Swaps in a minibinder against a haloacid dehalogenase

The target was a haloacid dehalogenase from Enterococcaceae.

Target sequence: MFSTITLALDGIITDTTYLHYESFLHAFDFFDYTLPNNLSFQEQMTFRKNDWLDAIDHLSNSQKNDIIQKKNEYYLVGINDLTDDDLYPGIKELFNEAEYLSIIINCYSNNPLAKDVLKNLGLNPTTHIMNFDDLNNQSSDIIVIDNETDLTNQSSLLFFLTQDDTKYQGIQYVQNTEELTMAYFKKIWEEQI

Starting binder sequence: MRDYNDITKFFFQLIFSPEYISAEEFKKFFKEEFGKYLSERKLERLVRFYEFAKKILKKREKR

Modelled complex:
């Protein structure tokens, strides 16, 4: 029987991508730095990370660090708008089921403010936060993500949330967070024995 | 077939579209398509962000 589940913060528990982007815009505006002409507008996940700044040639590394520091300040203010109604469907119930069954839920996030986000969502702020390296090097029985194709961990049962018809072998695909129930995890876990 | 997963996708499509829509049109669309998943509080928050983002992106065009 599994005992640990790791859920990604953005994409599974909630989605604060709009707050990441808003906070970047505030930071650029604060310093009066020019926004790049060719911001990547392709995916919601672009703004969950700082690495899109690497492509901005008109800013120095010092200016990029200015943006990151100021963005974090604005993001901290922005997450004050979060409440438990920002939880994705079924997630509160999943946390409640886990508590009843003594199953540990960890949170995957590279966001330094992940604990504050969890608190504002009405979740336990002592929830253990795992970064990308932790996700690859520390076994969870179950991992649920909507991104991260570079994950090399092969000891975990991986659930990938997507609307697309993704075809990689060994990955369990779900279309929405309402499918993430203990009964469903147990069913799939027992099938993988 | 509008699931909660599409909210962020359509929101950013509107942000990066050259067209501007009013707060009223924004709320009507998201309430009709996603009202099951969006409280009035959240709709108002997304409208405020939409208007802010469009203002900042328009400022970029003047340069």
């Amino acid at each position: 029987m599994f005992s640990t589940i790791t859920l990604a913060l953005d994409g599974i528990i909630t989605d604060t991508t709009y707050l990441h982007y808003e906070s970047f815009l505030h930071a650029f505006d604060f310093f009066d730095y020019t926004l790049p002409n060719n911001l990547s507008f392709q995916e919601q996940m672009t703004f969950r990370k700082n690495d899109w700044l690497d492509a901005i040639d008109h800013l120095s590394n010092s200016q990029k660090n200015d943006i990151i520091q100021k963005k974090n300040e604005y993001y901290l203010v922005g997450i004050n708008d979060l409440t438990d109604d920002d939880l994705y469907p079924g997630i509160k119930e999943l946390f409640n089921e886990a508590e009843y069954l003594s199953i540990i839920i960890n949170c995957y996030s590279n966001n330094p403010l992940a604990k504050d986000v969890l608190k504002n969502l009405g979740l336990n702020p002592t929830t253990h936060i795992m970064n990308f390296d932790d996700l690859n090097n520390q076994s969870s029985d179950i991992i649920v993500i909507d991104n991260e194709t570079d994950l090399t961990n092969q000891s975990s049962l991986l659930f990938f949330l997507t609307q697309d018809d993704t075809k990689y072998q060994g990955i369990q695909y779900v279309q929405n967070t309402e499918e993430l129930t203990m009964a469903y995890f147990k069913k799939i876990w027992e099938e993988q024995i | 077939m509008r699931d909660y997963n599409d909210i962020t996708k359509f929101f950013f499509q509107l942000i990066f579209s050259p067209e501007y829509i009013s707060a009223e049109e924004f709320k009507k669309f998201f309430k009709e398509e996603f009202g099951k998943y969006l409280s009035e509080r959240k709709l108002e928050r997304l409208v405020r962000f939409y208007e802010f983002a469009k203002k900042i992106l328009k400022k970029r065009e003047k340069r």

All structures and binding effects described here were computed, not measured.

1. T8Y/R41H/R45N. In the starting binder, the first reference, helix 1 residue Thr8 touched target Asp15 and Gln44. On helix 3, Arg41 formed salt bridges with target Asp85 and Asp86, and Arg45 with Glu22 and Asp81. Predicted affinity was much lower. The new residues made hydrogen bonds, but those salt bridges vanished and the binder shifted. Removing two positive charges from an acidic surface probably contributed.

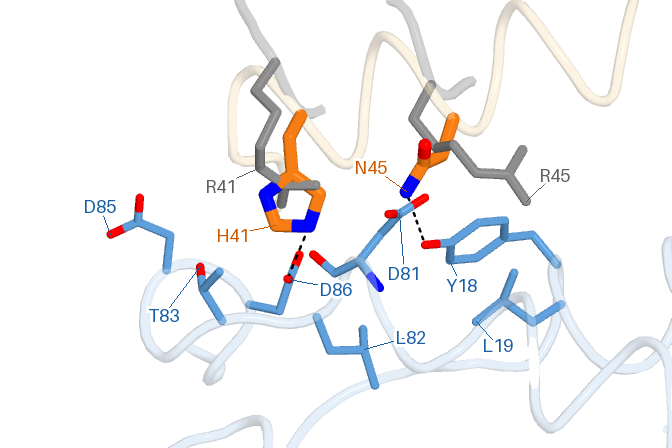
R41H and R45N near target Tyr18, Asp81, Asp85 and Asp86, with old side chains gray, new ones orange and target residues blue. Each close-up shows one of several predicted models, with close polar atoms joined by dashes; the text follows the consensus of the predictions, so the two can differ.

2. Y4P/K9E. On binder helix 1, Tyr4 lay against target Tyr88, Pro89, Asn176 and Thr177, hydrogen bonding to the last, while Lys9 grazed Gln44. The mutant had lower predicted affinity. Pro4 retained only Tyr88, and Glu9 brushed target Phe41. Binder Asn5 also lost its hydrogen bond to target Gln175, so weaker anchoring of this end may have mattered.

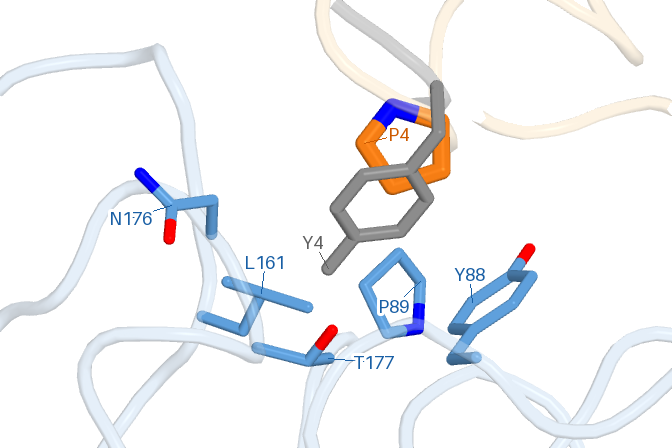
Y4P beside target Tyr88, Pro89, Asn176 and Thr177.

3. K9I/R41E/F52H. Binder Lys9 was marginal, Arg41 paired with target Asp85 and Asp86, and helix 3 residue Phe52 rested on target Glu22, Leu25 and His26. Predicted affinity came out lower. Ile9 remained marginal, Glu41 made no stable contact, and His52 hydrogen bonded to Glu22 but left Leu25. Charge repulsion and reduced nonpolar packing were both plausible causes.

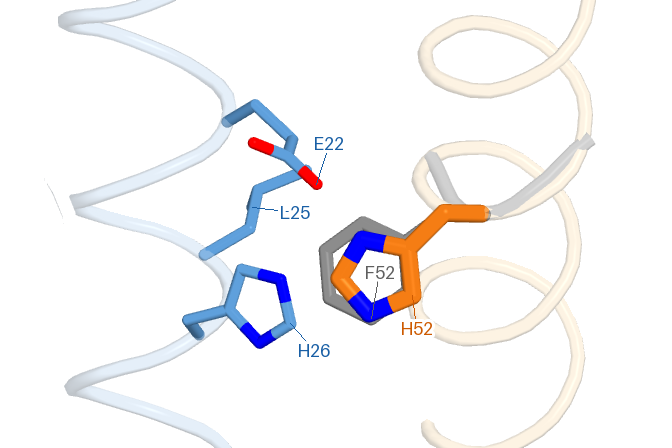
F52H beside target Glu22, Leu25 and His26.

4. D3L/L46V/R60S. Binder Asp3 skimmed target Asn176; on helix 3, Leu46 touched target Tyr18, and Arg60 reached Leu35 and the Pro36 backbone. Predicted affinity was far lower. Leu3 and Val46 had no lasting contacts, and Ser60 kept only Leu35. The shorter side chains at 46 and 60 apparently could not span the same gaps.

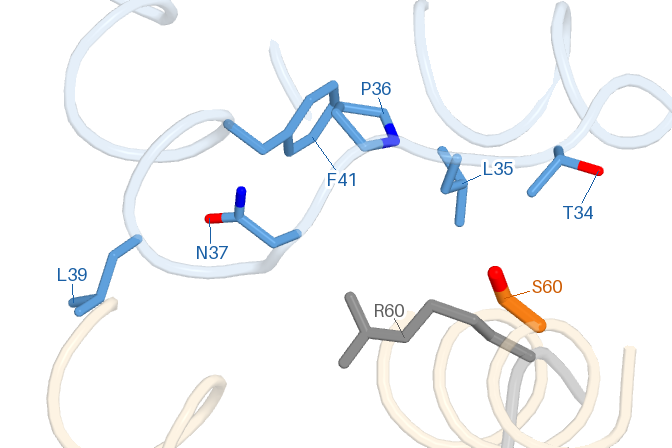
R60S near target Leu35 and Pro36.

5. D3V/F12L/R41H. Binder Asp3 was peripheral and Arg41 bridged target Asp85 and Asp86, while Phe12 on helix 1 nestled among target Thr17, Tyr18, Tyr21 and Phe47. The result was much lower predicted affinity. Val3 and His41 were disengaged, and Leu12 touched target Tyr21, Phe41 and Gln44. Leucine may have filled this aromatic site poorly, although the lost salt bridges were an alternative explanation.

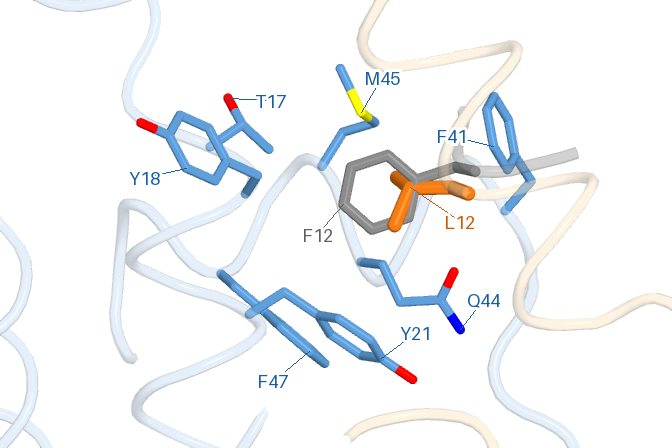
F12L among target Thr17, Tyr18, Tyr21, Phe41, Gln44 and Phe47.

6. N5Q/A53G. Binder Asn5 hydrogen bonded to the backbone of target Gln175, and Ala53 scarcely reached target Leu25. Predicted affinity was lower. Gln5 preserved the bond and added target Asn176, while Gly53 stayed marginal. These contacts did not explain the loss, but glycine may have destabilized helix 3.

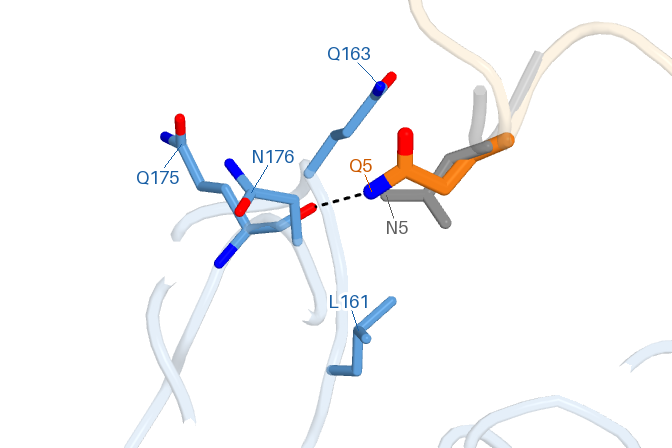
N5Q beside target Gln175 and Asn176.

7. R41K/R60Y. Binder Arg41 engaged target Asp81, Asp85 and Asp86, and Arg60 touched the target loop at Leu35 and Pro36. Predicted affinity was essentially unchanged, and the reference was retained. Lys41 held no stable contact despite its charge, whereas Tyr60 lay along target Tyr33, Thr34 and Leu35 and bonded to the Tyr33 backbone. A loss and a gain may have cancelled.

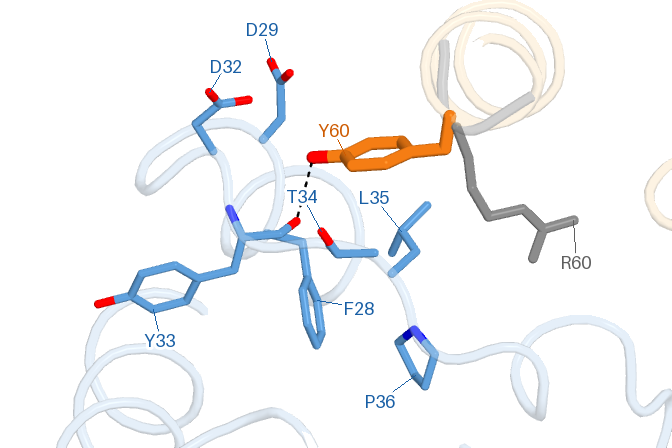
R60Y beside target Tyr33, Thr34, Leu35 and Pro36.

8. T8R/R60Y/K62L. Binder Thr8 hydrogen bonded to target Asp15 and touched Gln44, Arg60 met target Leu35 and Pro36, and Lys62 had no partner. Predicted affinity was higher, and this mutant became the reference. Arg8 formed a salt bridge with Asp15 and contacted target Thr17, Tyr18 and Thr46, despite the like charge of target Arg48 nearby. Tyr60 again covered the loop, while Leu62 remained free. Charge pairing and broader packing, with Arg41 intact, probably helped, although no swap was isolated.

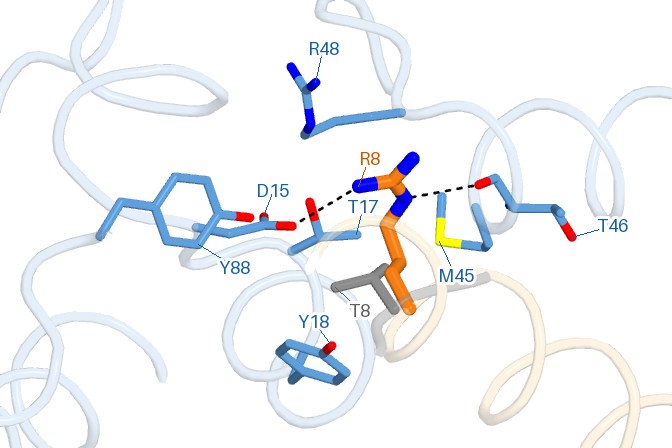
T8R among target Asp15, Thr17, Tyr18, Thr46 and Arg48.

9. R41K/L46V/I56L. In the new reference, Arg41 bonded to target Asp81, Thr83, Asp85 and Asp86, Leu46 touched target Tyr18, and Ile56 rested on target Leu25 and Asp29. This combination gave far lower predicted affinity. Leu56 added target Leu35, but Lys41 only brushed Asp81 and Val46 lost Tyr18. L46V had now accompanied two large losses, suggesting that valine was too short or suited the helix poorly.

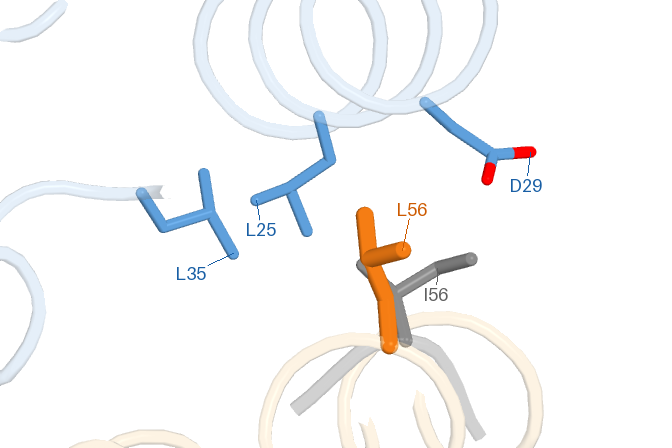
I56L beside target Leu25, Asp29 and Leu35.

10. Y4P/K42V. Binder Tyr4 spanned target Tyr88, Pro89, Asn176 and Thr177, and Lys42 on helix 3 touched target Asp85 and bonded to its backbone. Predicted affinity barely moved, so the reference stayed. Pro4 kept Tyr88 and Pro89, and Val42 still touched Asp85. Binder Asn5 traded target Gln175 for hydrogen bonds to Gly11 and Tyr88, possibly compensating in a way not seen in mutant 2.

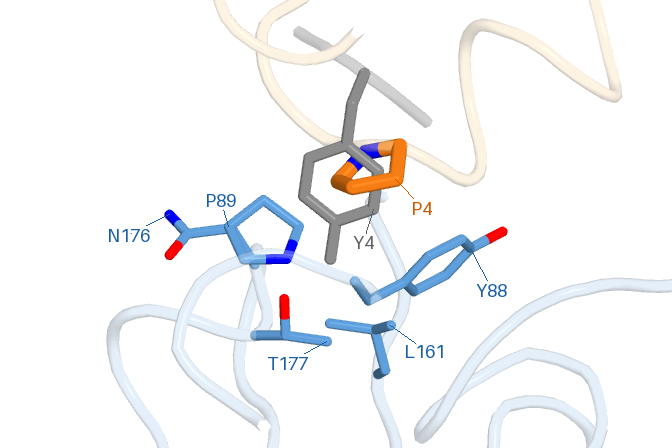
Y4P near target Tyr88, Pro89, Asn176 and Thr177.

11. N5D/K42N. Binder Asn5 and Lys42 bonded to the backbones of target Gln175 and Asp85, respectively. Lower predicted affinity followed. Asn42 hydrogen bonded to Asp85, but Asp5 lost its bond and sat near the negative charge of target Asp146. Repulsion there was a likely contributor.

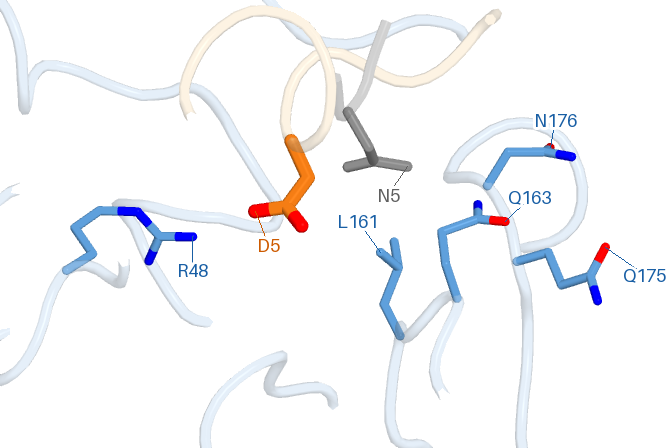
N5D near target Gln163, Gln175 and Asn176.

12. S39N/R41E/R48K. Ser39, in the binder loop before helix 3, hydrogen bonded to target Asp85; Arg41 bridged Asp85 and Asp86; and Arg48 grazed target Asp81. Predicted affinity was much lower. Asn39 kept its bond, but Glu41 and Lys48 had no stable partners, and binder Arg45 lost its salt bridge to Asp81. Placing a carboxylate beside three aspartates was the most evident liability.

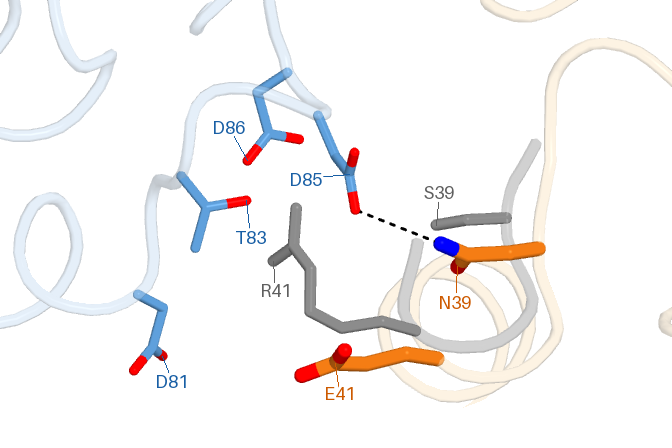
R41E and S39N near target Asp81, Thr83, Asp85 and Asp86.

13. F11L/S39K/A53L. Binder Phe11 leaned on target Tyr18, Ser39 bonded to target Asp85, and Ala53 lay at the fringe of target Tyr21 and Leu25. The mutant's predicted affinity was far lower. Lys39 gained a salt bridge to Asp85, and Leu53 met target Tyr21, Glu22 and Leu25. However, binder Leu11 and Arg8 lost Tyr18, and binder Ile15 lost Tyr21. The smaller residue at 11, or crowding at 53, may have loosened helix 1.

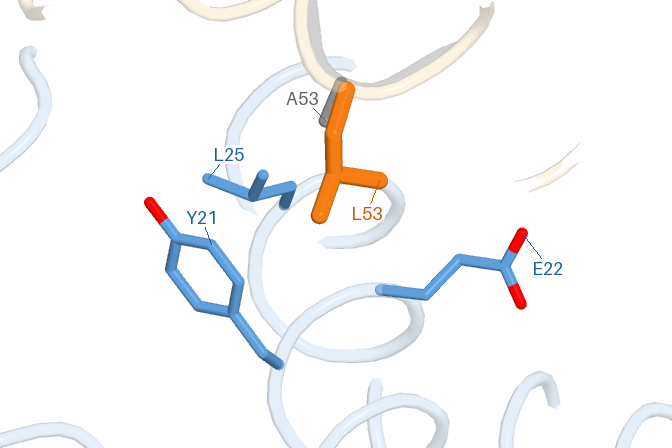
A53L beside target Tyr21, Glu22 and Leu25.

14. F12M/K42L. Binder Phe12 contacted target Thr17, Tyr21, Met45 and Thr46, and Lys42 touched target Asp85. Predicted affinity was much lower than for the reference. Met12 kept only Tyr21 and Thr46, Leu42 moved to target Tyr18, and binder Tyr4 and Asn5 lost hydrogen bonds. Together with mutant 5, this suggested that position 12 needed its ring.

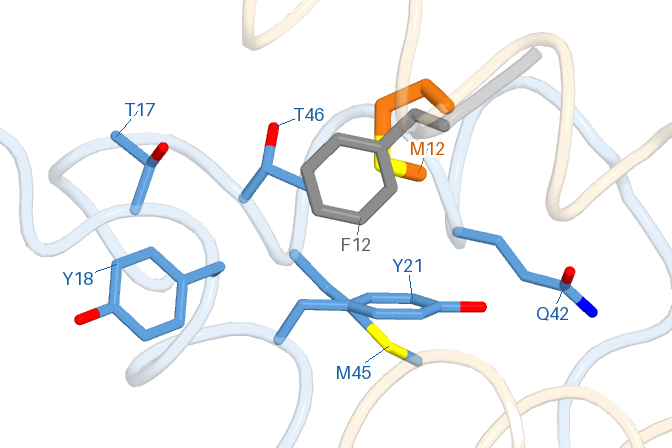
F12M among target Thr17, Tyr21, Met45 and Thr46.

15. K9E/F49M. Binder Lys9 skimmed target Thr46, and Phe49 on helix 3 lay against target Tyr18 and Glu22. Higher predicted affinity made this mutant the reference. Met49 kept both partners and added target Leu19, while Glu9 only brushed target Phe41 and Gln44. Flexible methionine may have fitted better than the rigid ring, although K9E, also present in mutant 2, could not be excluded as a contributor.

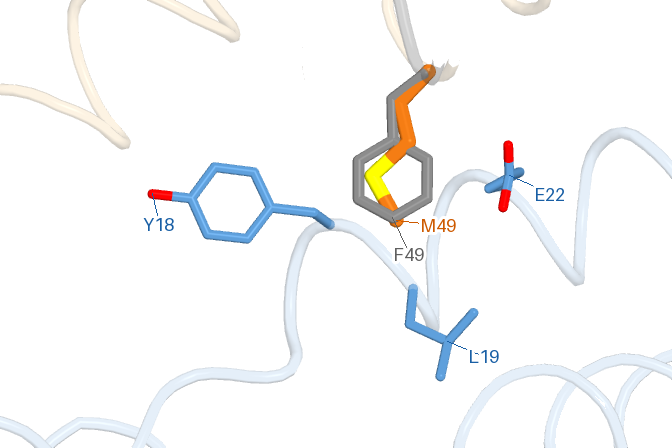
F49M beside target Tyr18, Leu19 and Glu22.

16. M49H/Y60R. Binder Met49 touched target Tyr18, Leu19 and Glu22, and Tyr60 covered target Tyr33, Thr34 and Leu35. Predicted affinity was lower. His49 hydrogen bonded to Glu22 but lost Leu19, and Arg60 retained only Leu35. The extra polar bond apparently did not repay the packing lost at the two sites.

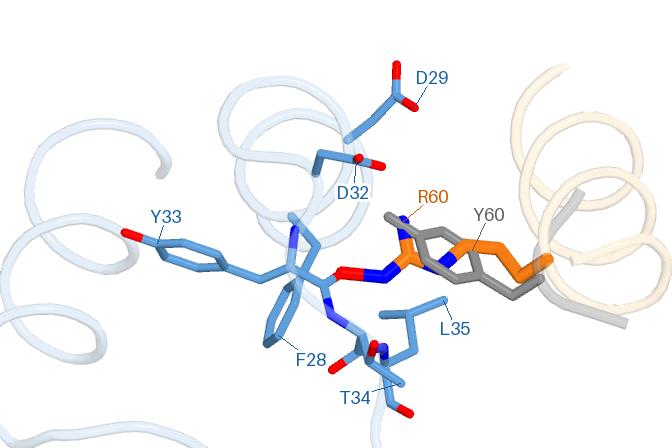
Y60R beside target Tyr33, Thr34 and Leu35.

17. Y4P/K27Y. Binder Tyr4 touched target Tyr88, Pro89, Asn176 and Thr177, while Lys27 on helix 2 had no target partner. Predicted affinity was comparable, and the reference stood. Tyr27 also stayed clear of the target. Pro4 held Tyr88 and Pro89, and binder Asn5 again switched to target Gly11 and Tyr88, perhaps offsetting the lost Thr177 bonds.

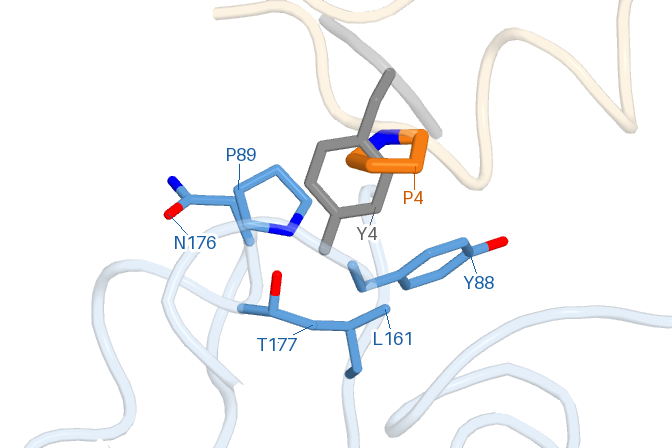
Y4P with target Tyr88, Pro89, Asn176 and Thr177.

18. Y4P/I15V. Binder Tyr4 had the same four partners, and Ile15 on helix 1 touched target Tyr21. No clear change in predicted affinity resulted, and neither swap was kept. Val15 still reached Tyr21, and binder Pro4 and Asn5 rearranged as before. Preserved packing probably made the smaller residue at 15 tolerable.

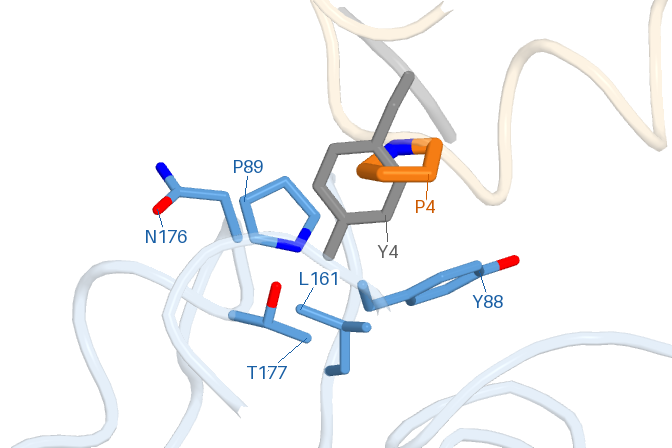
Y4P next to target Tyr88, Pro89, Asn176 and Thr177.

The best design was mutant 15, which carried T8R/K9E/F49M/R60Y/K62L. Its predicted affinity was higher than that of the starting binder, and its interface was modelled with confidence.

Final binder sequence: MRDYNDIREFFFQLIFSPEYISAEEFKKFFKEEFGKYLSERKLERLVRMYEFAKKILKKYELR

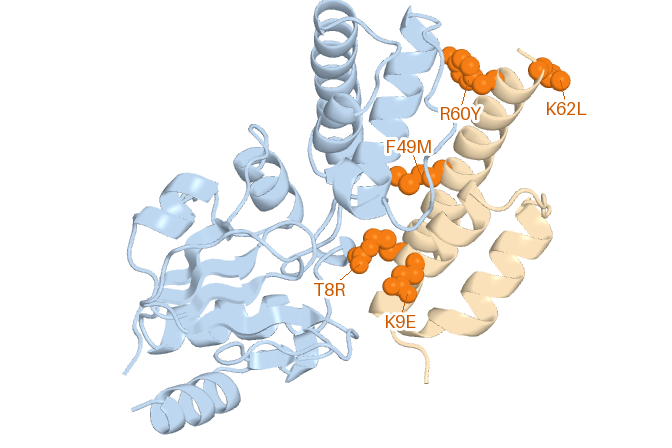
The final complex, with the target pale blue, the binder pale orange and side chains that differ from the start as orange spheres.

Because the swaps came in groups, the preferences at individual positions remained inferences. On binder helix 1, the predictions favored aromatic Phe11 and Phe12 against target Tyr18 and Tyr21, where Phe16 and Ile15 added packing, and a long, positive Arg8 reaching target Asp15. On helix 3, they favored Arg41 and Arg45 against target Asp81, Asp85 and Asp86; lysine did not reproduce the contacts of Arg41. They also favored nonpolar Leu46, Met49 and Phe52 along the target helix from Tyr18 to His26, and Tyr60 on the target loop from Tyr33 to Leu35.

Binder positions 15 and 42 accepted valine, position 27 accepted tyrosine, and position 4 accepted proline when Asn5 found new partners. The predictions argued against acidic residues at 5 or 41, loss of the rings at 11 or 12, valine at 46, histidine at 41, 49 or 52, and either glycine or leucine in place of Ala53.